A serine in an Asp-Ser-Met motif, where proteins of this family typically carry their phosphopantetheine arm, marks one end of the site. The target is an acyl carrier protein from an uncultured Acetatifactor species, and its partner is a 94-residue minibinder.

Target: MKADDVCSKVIEILDAYMEGVEWDSIGHDAGLAEQGMDSMTFIQVVVDIEAQFDIEIPDEYLLAEKMGTIGRIVDVVCGLLDGSI

Starting binder: STRRLREVVRELLREVKDPDLRRIILKSFEQVMEELRGGQNEYQLLLMFLGFVIDNYAREGEGFSEEQQRMMIRILKAIGRAALEVREEMKRAQ

Modelled complex:
């Protein structure tokens, strides 16, 4: 699955749980917590990503440092899909 | 109906033996039961439960070992998965 396709699906999932975010205007290195992602939203997003991509995100990646931006989430998903992580 | 919530709690308590984590699970379940109102669906109750577990972990989880922290993450994901399943079931029923 190409990174652009992964990115598009990740944004679709984020949009389902986060209201009022202009996804076209924020950078992929922008903090999602600053956009309104709290711990409940983070868990819901992670679980939905796991279900939609049929992956299991390792516990050590479930940190804002590792998955706190669109870019980092996409990198983790792509790494799991291609087996590099 | 609290059936799905009770099933989730029973399964968690069967798998989780750590006393600190069991206390958080039970306290959170009791909090949901105290907040019951008419008209709440199983999805809403599971999200309430998830929220209380997160809050209680934030308050009581300082000093937890790495093993306890990893198990808490698994508990949170299990509750989240149950909520997602119920939401998808509700969407198919509509």
């Amino acid at each position: 699955m190409k990174a652009d396709d992964v990115c598009s699906k990740v944004i679709e999932i984020l949009d389902a749980y986060m209201e009022g975010v202009e996804w076209d205007s924020i950078g992929h290195d922008a903090g999602l917590a600053e956009q309104g992602m709290d711990s409940m939203t983070f868990i819901q997003v992670v679980v939905d990503i796991e279900a939609q991509f049929d992956i299991e995100i390792p516990d050590e990646y479930l940190l804002a440092e590792k998955m706190g931006t669109i870019g980092r989430i996409v990198d983790v998903v792509c790494g799991l899909l291609d087996g590099s992580i | 109906s609290t059936r799905r919530l009770r099933e989730v709690v029973r399964e968690l308590l069967r798998e989780v033996k750590d006393p600190d984590l069991r206390r958080i699970i039970l306290k959170s379940f009791e909090q949901v039961m105290e907040e019951l109102r008419g008209g709440q669906n199983e999805y809403q109750l599971l999200l309430m439960f998830l929220g209380f577990v997160i809050d209680n972990y934030a308050r009581e989880g300082e000093g937890f070992s790495e093993e306890q922290q990893r198990m808490m993450i698994r508990i949170l994901k299990a509750i989240g998965r149950a909520a997602l399943e119920v939401r998808e079931e509700m969407k198919r029923a509509q």

Beyond that serine, Ser39, the target presents nonpolar Met40, Ile43, Val47 and Leu62, bordered by acidic Asp48, Glu50 and Asp59. The binder meets them with its third and fourth helices. All structures and outcomes here are computed from models of the interface, not measured. Each mutant is compared with the template, the best binder so far, and every replacement is in the binder.

With p.Ile54Glu+p.Lys77Tyr+p.Leu84Val, the binder is predicted to fall far short of the template. No reliable complex emerges. In the template, Ile54 rests on target Ser39 and Met40, and Leu84 on target Asp48. Lys77 lies against the target's Val47 and Leu62, pairs with its Glu50 and hydrogen-bonds to its Ile57 backbone. Tyrosine cannot form that ion pair, though any of the replacements could be responsible.

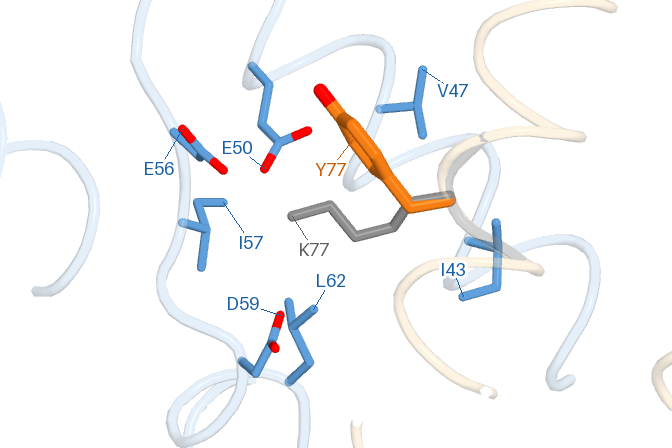
Binder p.Lys77Tyr overlaid on the template pose near target Val47, Glu50 and Ile57, with the old side chain gray, the new one orange and target residues blue. Dashes in these pictures mark polar contacts in a single prediction; some don't hold up in repeat predictions, and the text doesn't count them.

Carrying p.Arg70Glu+p.Leu84Arg, the modelled complex appears much less stable, with no dependable pose. Binder Arg70 grazes target Asp59 in the template, so a glutamate there may be repelled. Arginine at 84 might have suited target Asp48, but the combination shows no such benefit.

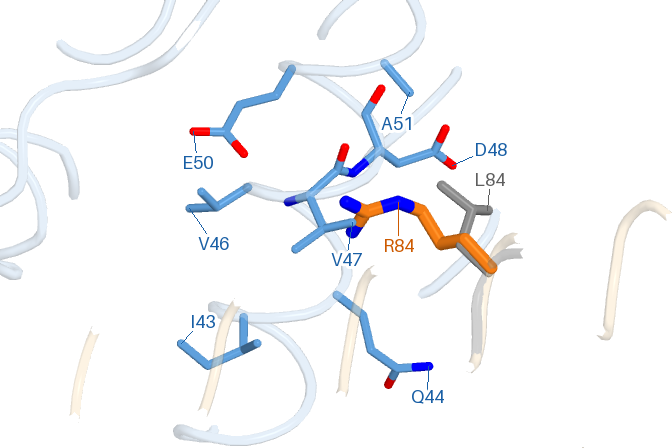
Binder p.Leu84Arg overlaid on the template pose near target Val47, Asp48 and Ala51.

The p.Leu76Ile+p.Arg87Tyr change sharply lowers predicted affinity and leaves the pose uncertain. Branching nearer the backbone may disturb the fit of binder residue 76 against target Ile43. Tyrosine also removes the charge of Arg87, which pairs with target Asp48 and hydrogen-bonds to target Tyr17.

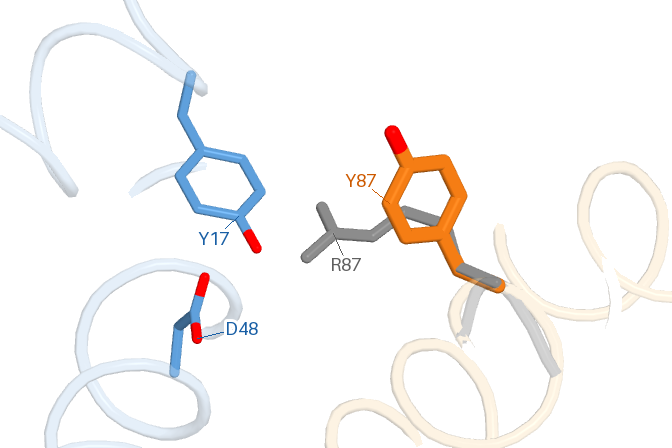
Binder p.Arg87Tyr overlaid on the template pose beside target Tyr17 and Asp48.

For p.Ile73Val+p.Leu84Val+p.Arg87Ile, computed binding deteriorates severely, and the binder finds no convincing placement. All three side chains shorten: Ile73, which brushes target Asp59 and Leu62, and Leu84 and Arg87, which meet target Asp48. The new residues are also β-branched, which may weaken the fourth helix.

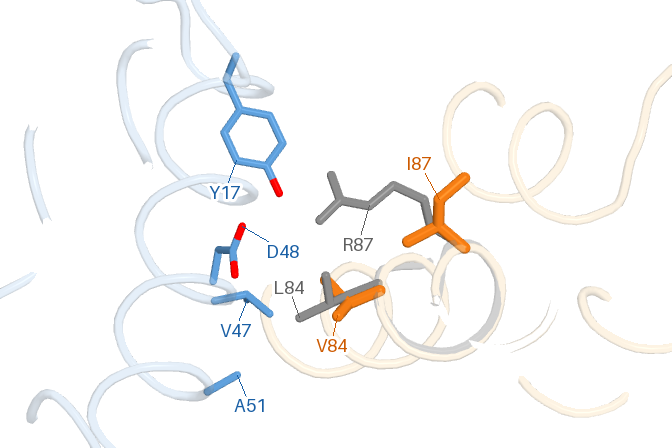
Binder p.Leu84Val and p.Arg87Ile overlaid on the template pose near target Tyr17, Val47 and Asp48.

The modelled effect of p.Arg3Glu+p.Leu36Arg is to improve binding. Neither position, one in the first helix and one in a loop, touches the target consistently before or after, so their contacts offer no explanation. This mutant becomes the template.

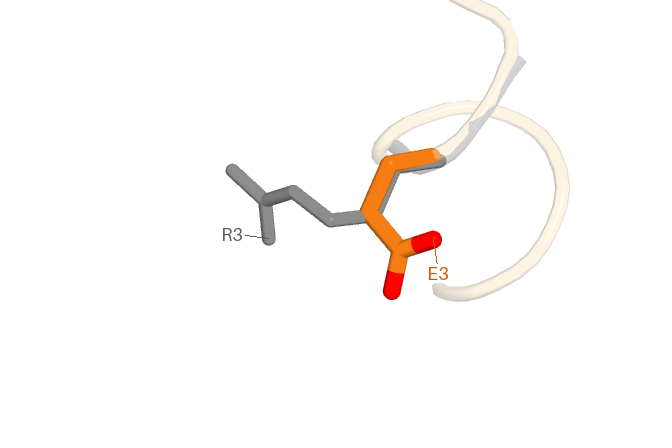
Binder p.Arg3Glu, with no target residue near enough to draw.

The p.Ile73Tyr+p.Arg81Lys+p.Arg87Met mutant is expected to bind about as well as the template. Tyr73 reaches target Ile43, Leu62 and Leu63, and binder Arg70 also gains Leu63. Lys81 preserves the arginine's contact with target Val47 and salt bridge to target Glu50. Met87 gives up target Tyr17 and Asp48, and binder Leu84 loses Asp48 too. Gains may offset losses, so Arg87 is dispensable at least in this setting. The template stays.

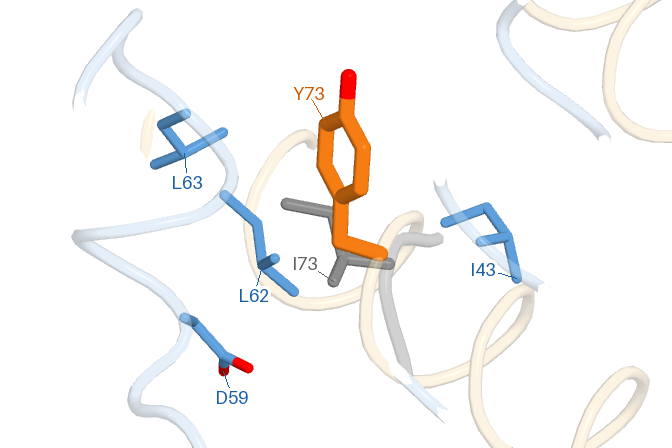
Binder p.Ile73Tyr among target Ile43, Asp59, Leu62 and Leu63.

With p.Leu50Val+p.Leu76Tyr+p.Leu84Tyr, the binder performs far below the template in the prediction. Val50 keeps target Met40 but no longer reaches target Ile43. Tyr76 still meets Ile43, and Tyr84 adds target Ala51 to Val47 and Asp48. Binder Ile73 settles on target Leu62, while Lys77 comes away from Val47. The altered sizes plausibly spoil the central fit despite the new contacts.

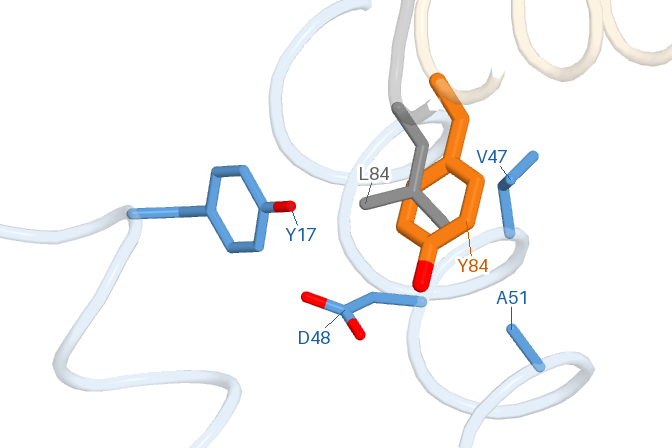
Binder p.Leu84Tyr near target Tyr17, Val47, Asp48 and Ala51.

The complex carrying p.Arg81Met+p.Arg87Phe is computed to be far less stable. Its geometry is unresolved, but neither new side chain can sustain the salt bridges from Arg81 to target Glu50 and from Arg87 to target Asp48. Since an earlier mutant tolerates an uncharged residue 87, suspicion falls more on position 81.

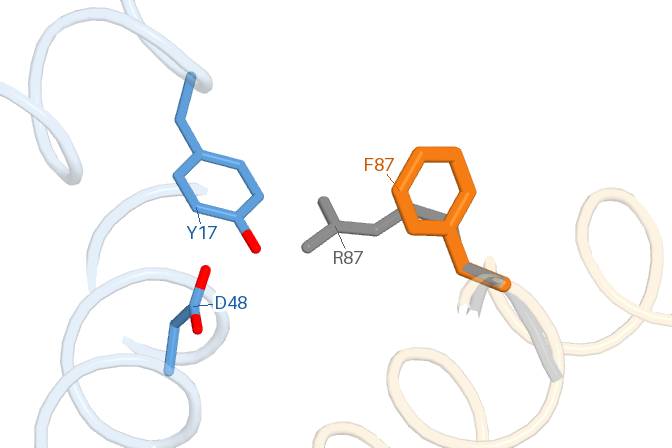
Binder p.Arg87Phe overlaid on the template pose beside target Tyr17 and Asp48.

Introducing p.Lys77Tyr+p.Arg81Met greatly decreases predicted affinity, and no trustworthy pose results. Both original side chains lay their hydrocarbon stems on target Val47 and their charged tips at target Glu50. The replacements offer nonpolar surface but probably leave that carboxylate without a partner.

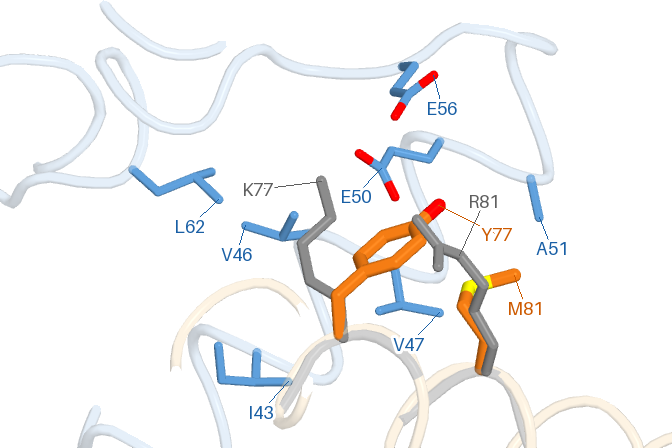
Binder p.Lys77Tyr and p.Arg81Met overlaid on the template pose near target Val47 and Glu50.

For p.Gly51Asn+p.Glu62Thr+p.Met71Glu, modelled binding improves greatly. Binder Gly51 scarcely reaches target Met40, whereas Asn51 lies against it. Binder Leu47 also gains Met40, and Ile73 closes on target Leu62. Binder positions 62 and 71 make no lasting target contact in either form. Fuller enclosure of the methionine is an attractive explanation, although no mutant isolates it. All three replacements enter the template.

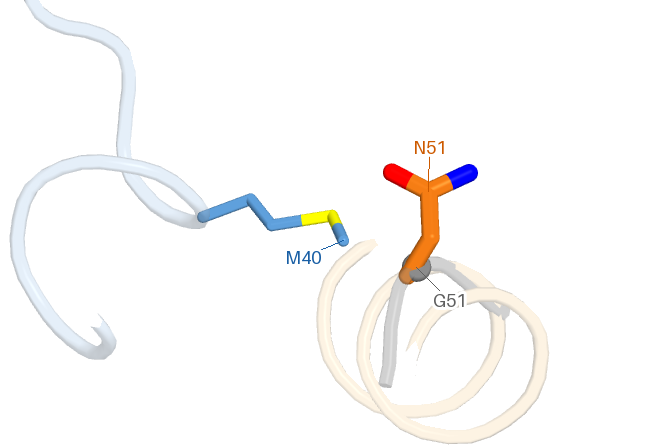
Binder p.Gly51Asn beside target Met40.

The predicted effect of p.Tyr43Ser+p.Leu47Ala+p.Leu76Arg is a steep reduction in binding, with no credible docking. Binder Tyr43 only skims target Gln44, but Leu47 covers target Met40 and Leu76 covers target Ile43. Truncating one leucine and charging the other would likely undermine this hydrophobic patch.

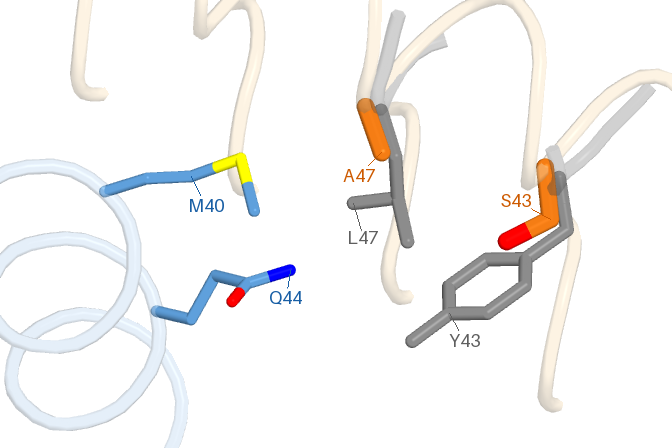
Binder p.Leu47Ala and p.Tyr43Ser near target Met40 and Gln44.

The p.Asn51Lys+p.Ile73Tyr mutant should, by computation, roughly match the template. Lys51 maintains the contact with target Met40, suggesting that asparagine's amide is not essential. Tyr73 extends the isoleucine's contact with target Leu62 to Ile43 and Leu63, again without a net advantage. Neither replacement is kept.

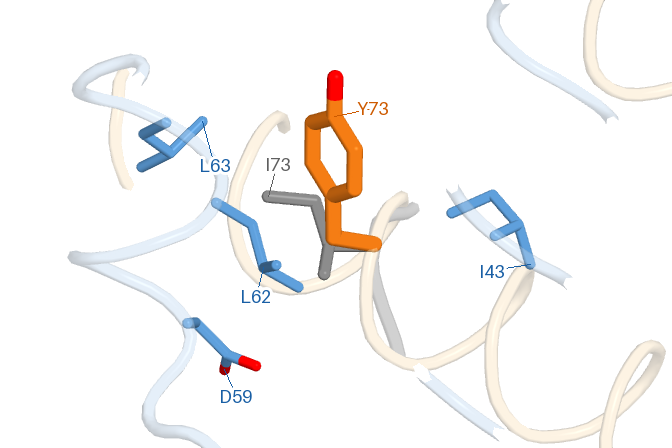
Binder p.Ile73Tyr with target Ile43, Asp59, Leu62 and Leu63.

With p.Arg70Thr+p.Ile73Val+p.Arg74Pro, the modelled binder trails the template by a wide margin. Arg70 rests on target Asp59, whereas Thr70 merely brushes target Leu63, and Pro74 forfeits the arginine's salt bridge to Asp59. Val73 adds both these target residues to Leu62, and binder Lys77 picks up a bridge to Asp59. These gains apparently cannot offset the lost arginines and a proline likely to distort the helix.

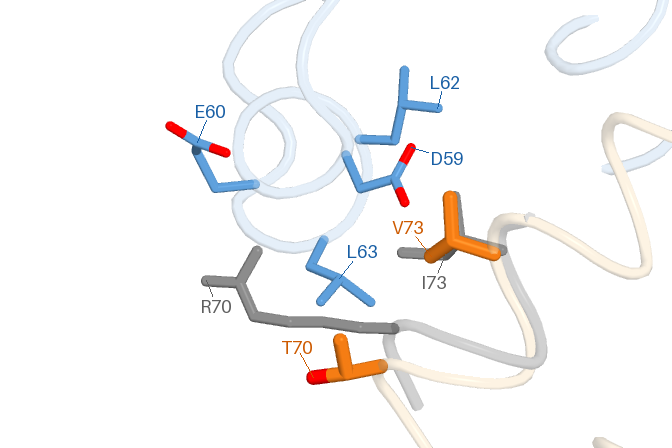
Binder p.Ile73Val and p.Arg70Thr near target Asp59, Glu60, Leu62 and Leu63.

Bearing p.Leu50Ile+p.Arg81Gln, the complex appears far less stable in the model and has no well-defined pose. Isoleucine reshapes the binder residue that spans target Met40 and Ile43. Glutamine can hydrogen-bond but cannot supply the charge that Arg81 offers target Glu50. Either change could matter.

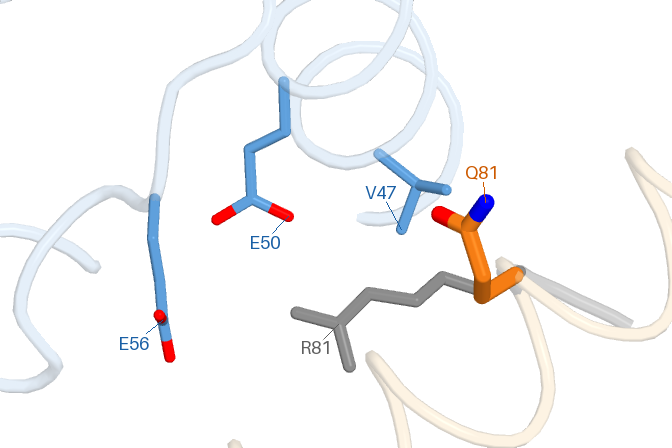
Binder p.Arg81Gln near target Val47, Glu50 and Glu56.

The p.Tyr43Met+p.Arg70Met+p.Arg81Gly change cuts predicted affinity drastically, leaving the placement in doubt. Besides altering the light touch on target Gln44, it removes positive charges beside target Asp59 and Glu50. Glycine also has no side chain to cover target Val47 and tends to loosen helices.

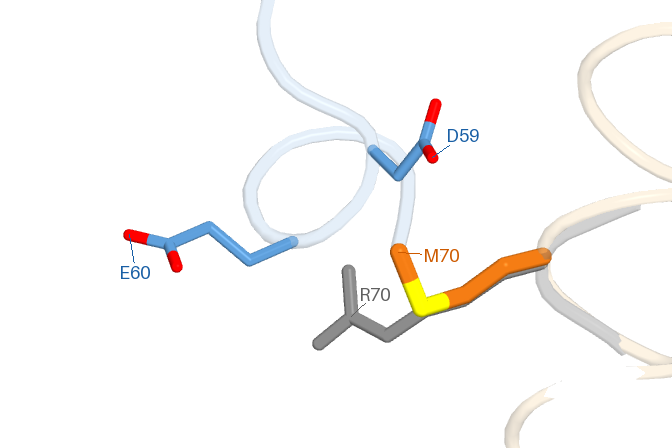
Binder p.Arg70Met overlaid on the template pose near target Asp59 and Glu60.

For p.Lys77Arg+p.Gly80Phe, computed binding worsens greatly, and no firm pose is found. Arginine conserves the charge at 77 but may fit less well between target Glu50 and the Ile57 backbone. Binder Gly80 just touches target Val47, where a phenyl ring could wedge the helices apart.

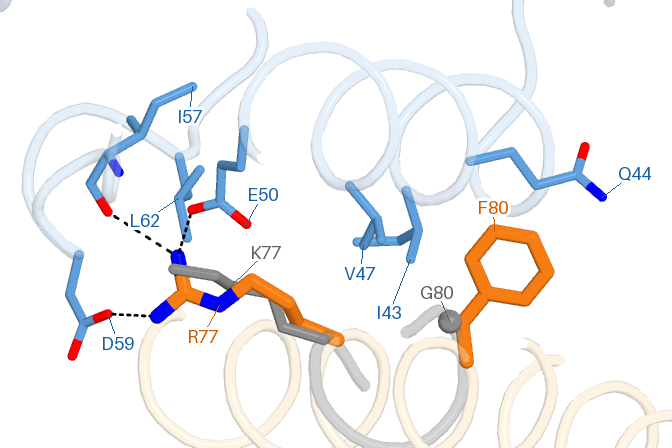
Binder p.Lys77Arg and p.Gly80Phe near target Ile43, Val47, Glu50 and Ile57.

The best design overall carries p.Arg3Glu+p.Leu36Arg+p.Gly51Asn+p.Glu62Thr+p.Met71Glu. It is predicted to bind far better than the starting binder, with a confidently modelled interface.

Final binder: STERLREVVRELLREVKDPDLRRIILKSFEQVMEERRGGQNEYQLLLMFLNFVIDNYAREGTGFSEEQQREMIRILKAIGRAALEVREEMKRAQ

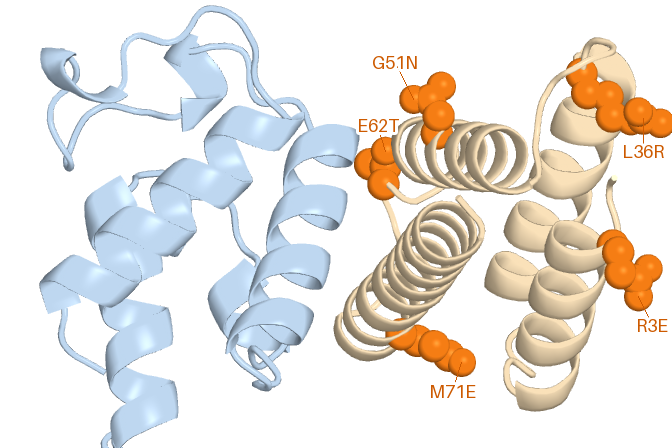
The final complex, with the target pale blue, the binder pale orange and side chains that differ from the start as orange spheres.

The predictions favor a close-fitting nonpolar center with positive charges around it. Binder Leu47, Leu50 and Ile54 surround target Met40, joined by a side chain at 51, either asparagine or lysine. Binder Leu50 and Leu76 cover target Ile43, Leu84 lies on target Val47 and Asp48, and isoleucine or tyrosine at 73 meets target Leu62.

Toward the target's acids, the models favor long, basic side chains: Lys77 and arginine or lysine at 81 for Glu50, and Arg70 and Arg74 for Asp59. Binder Arg87 serves target Asp48 and Tyr17 but appears more negotiable. Although every replacement is tested in company, the predictions argue against removing the charge at 77 or 81, resizing or charging the central nonpolar residues, adding bulk at 80, and placing proline in the fourth helix.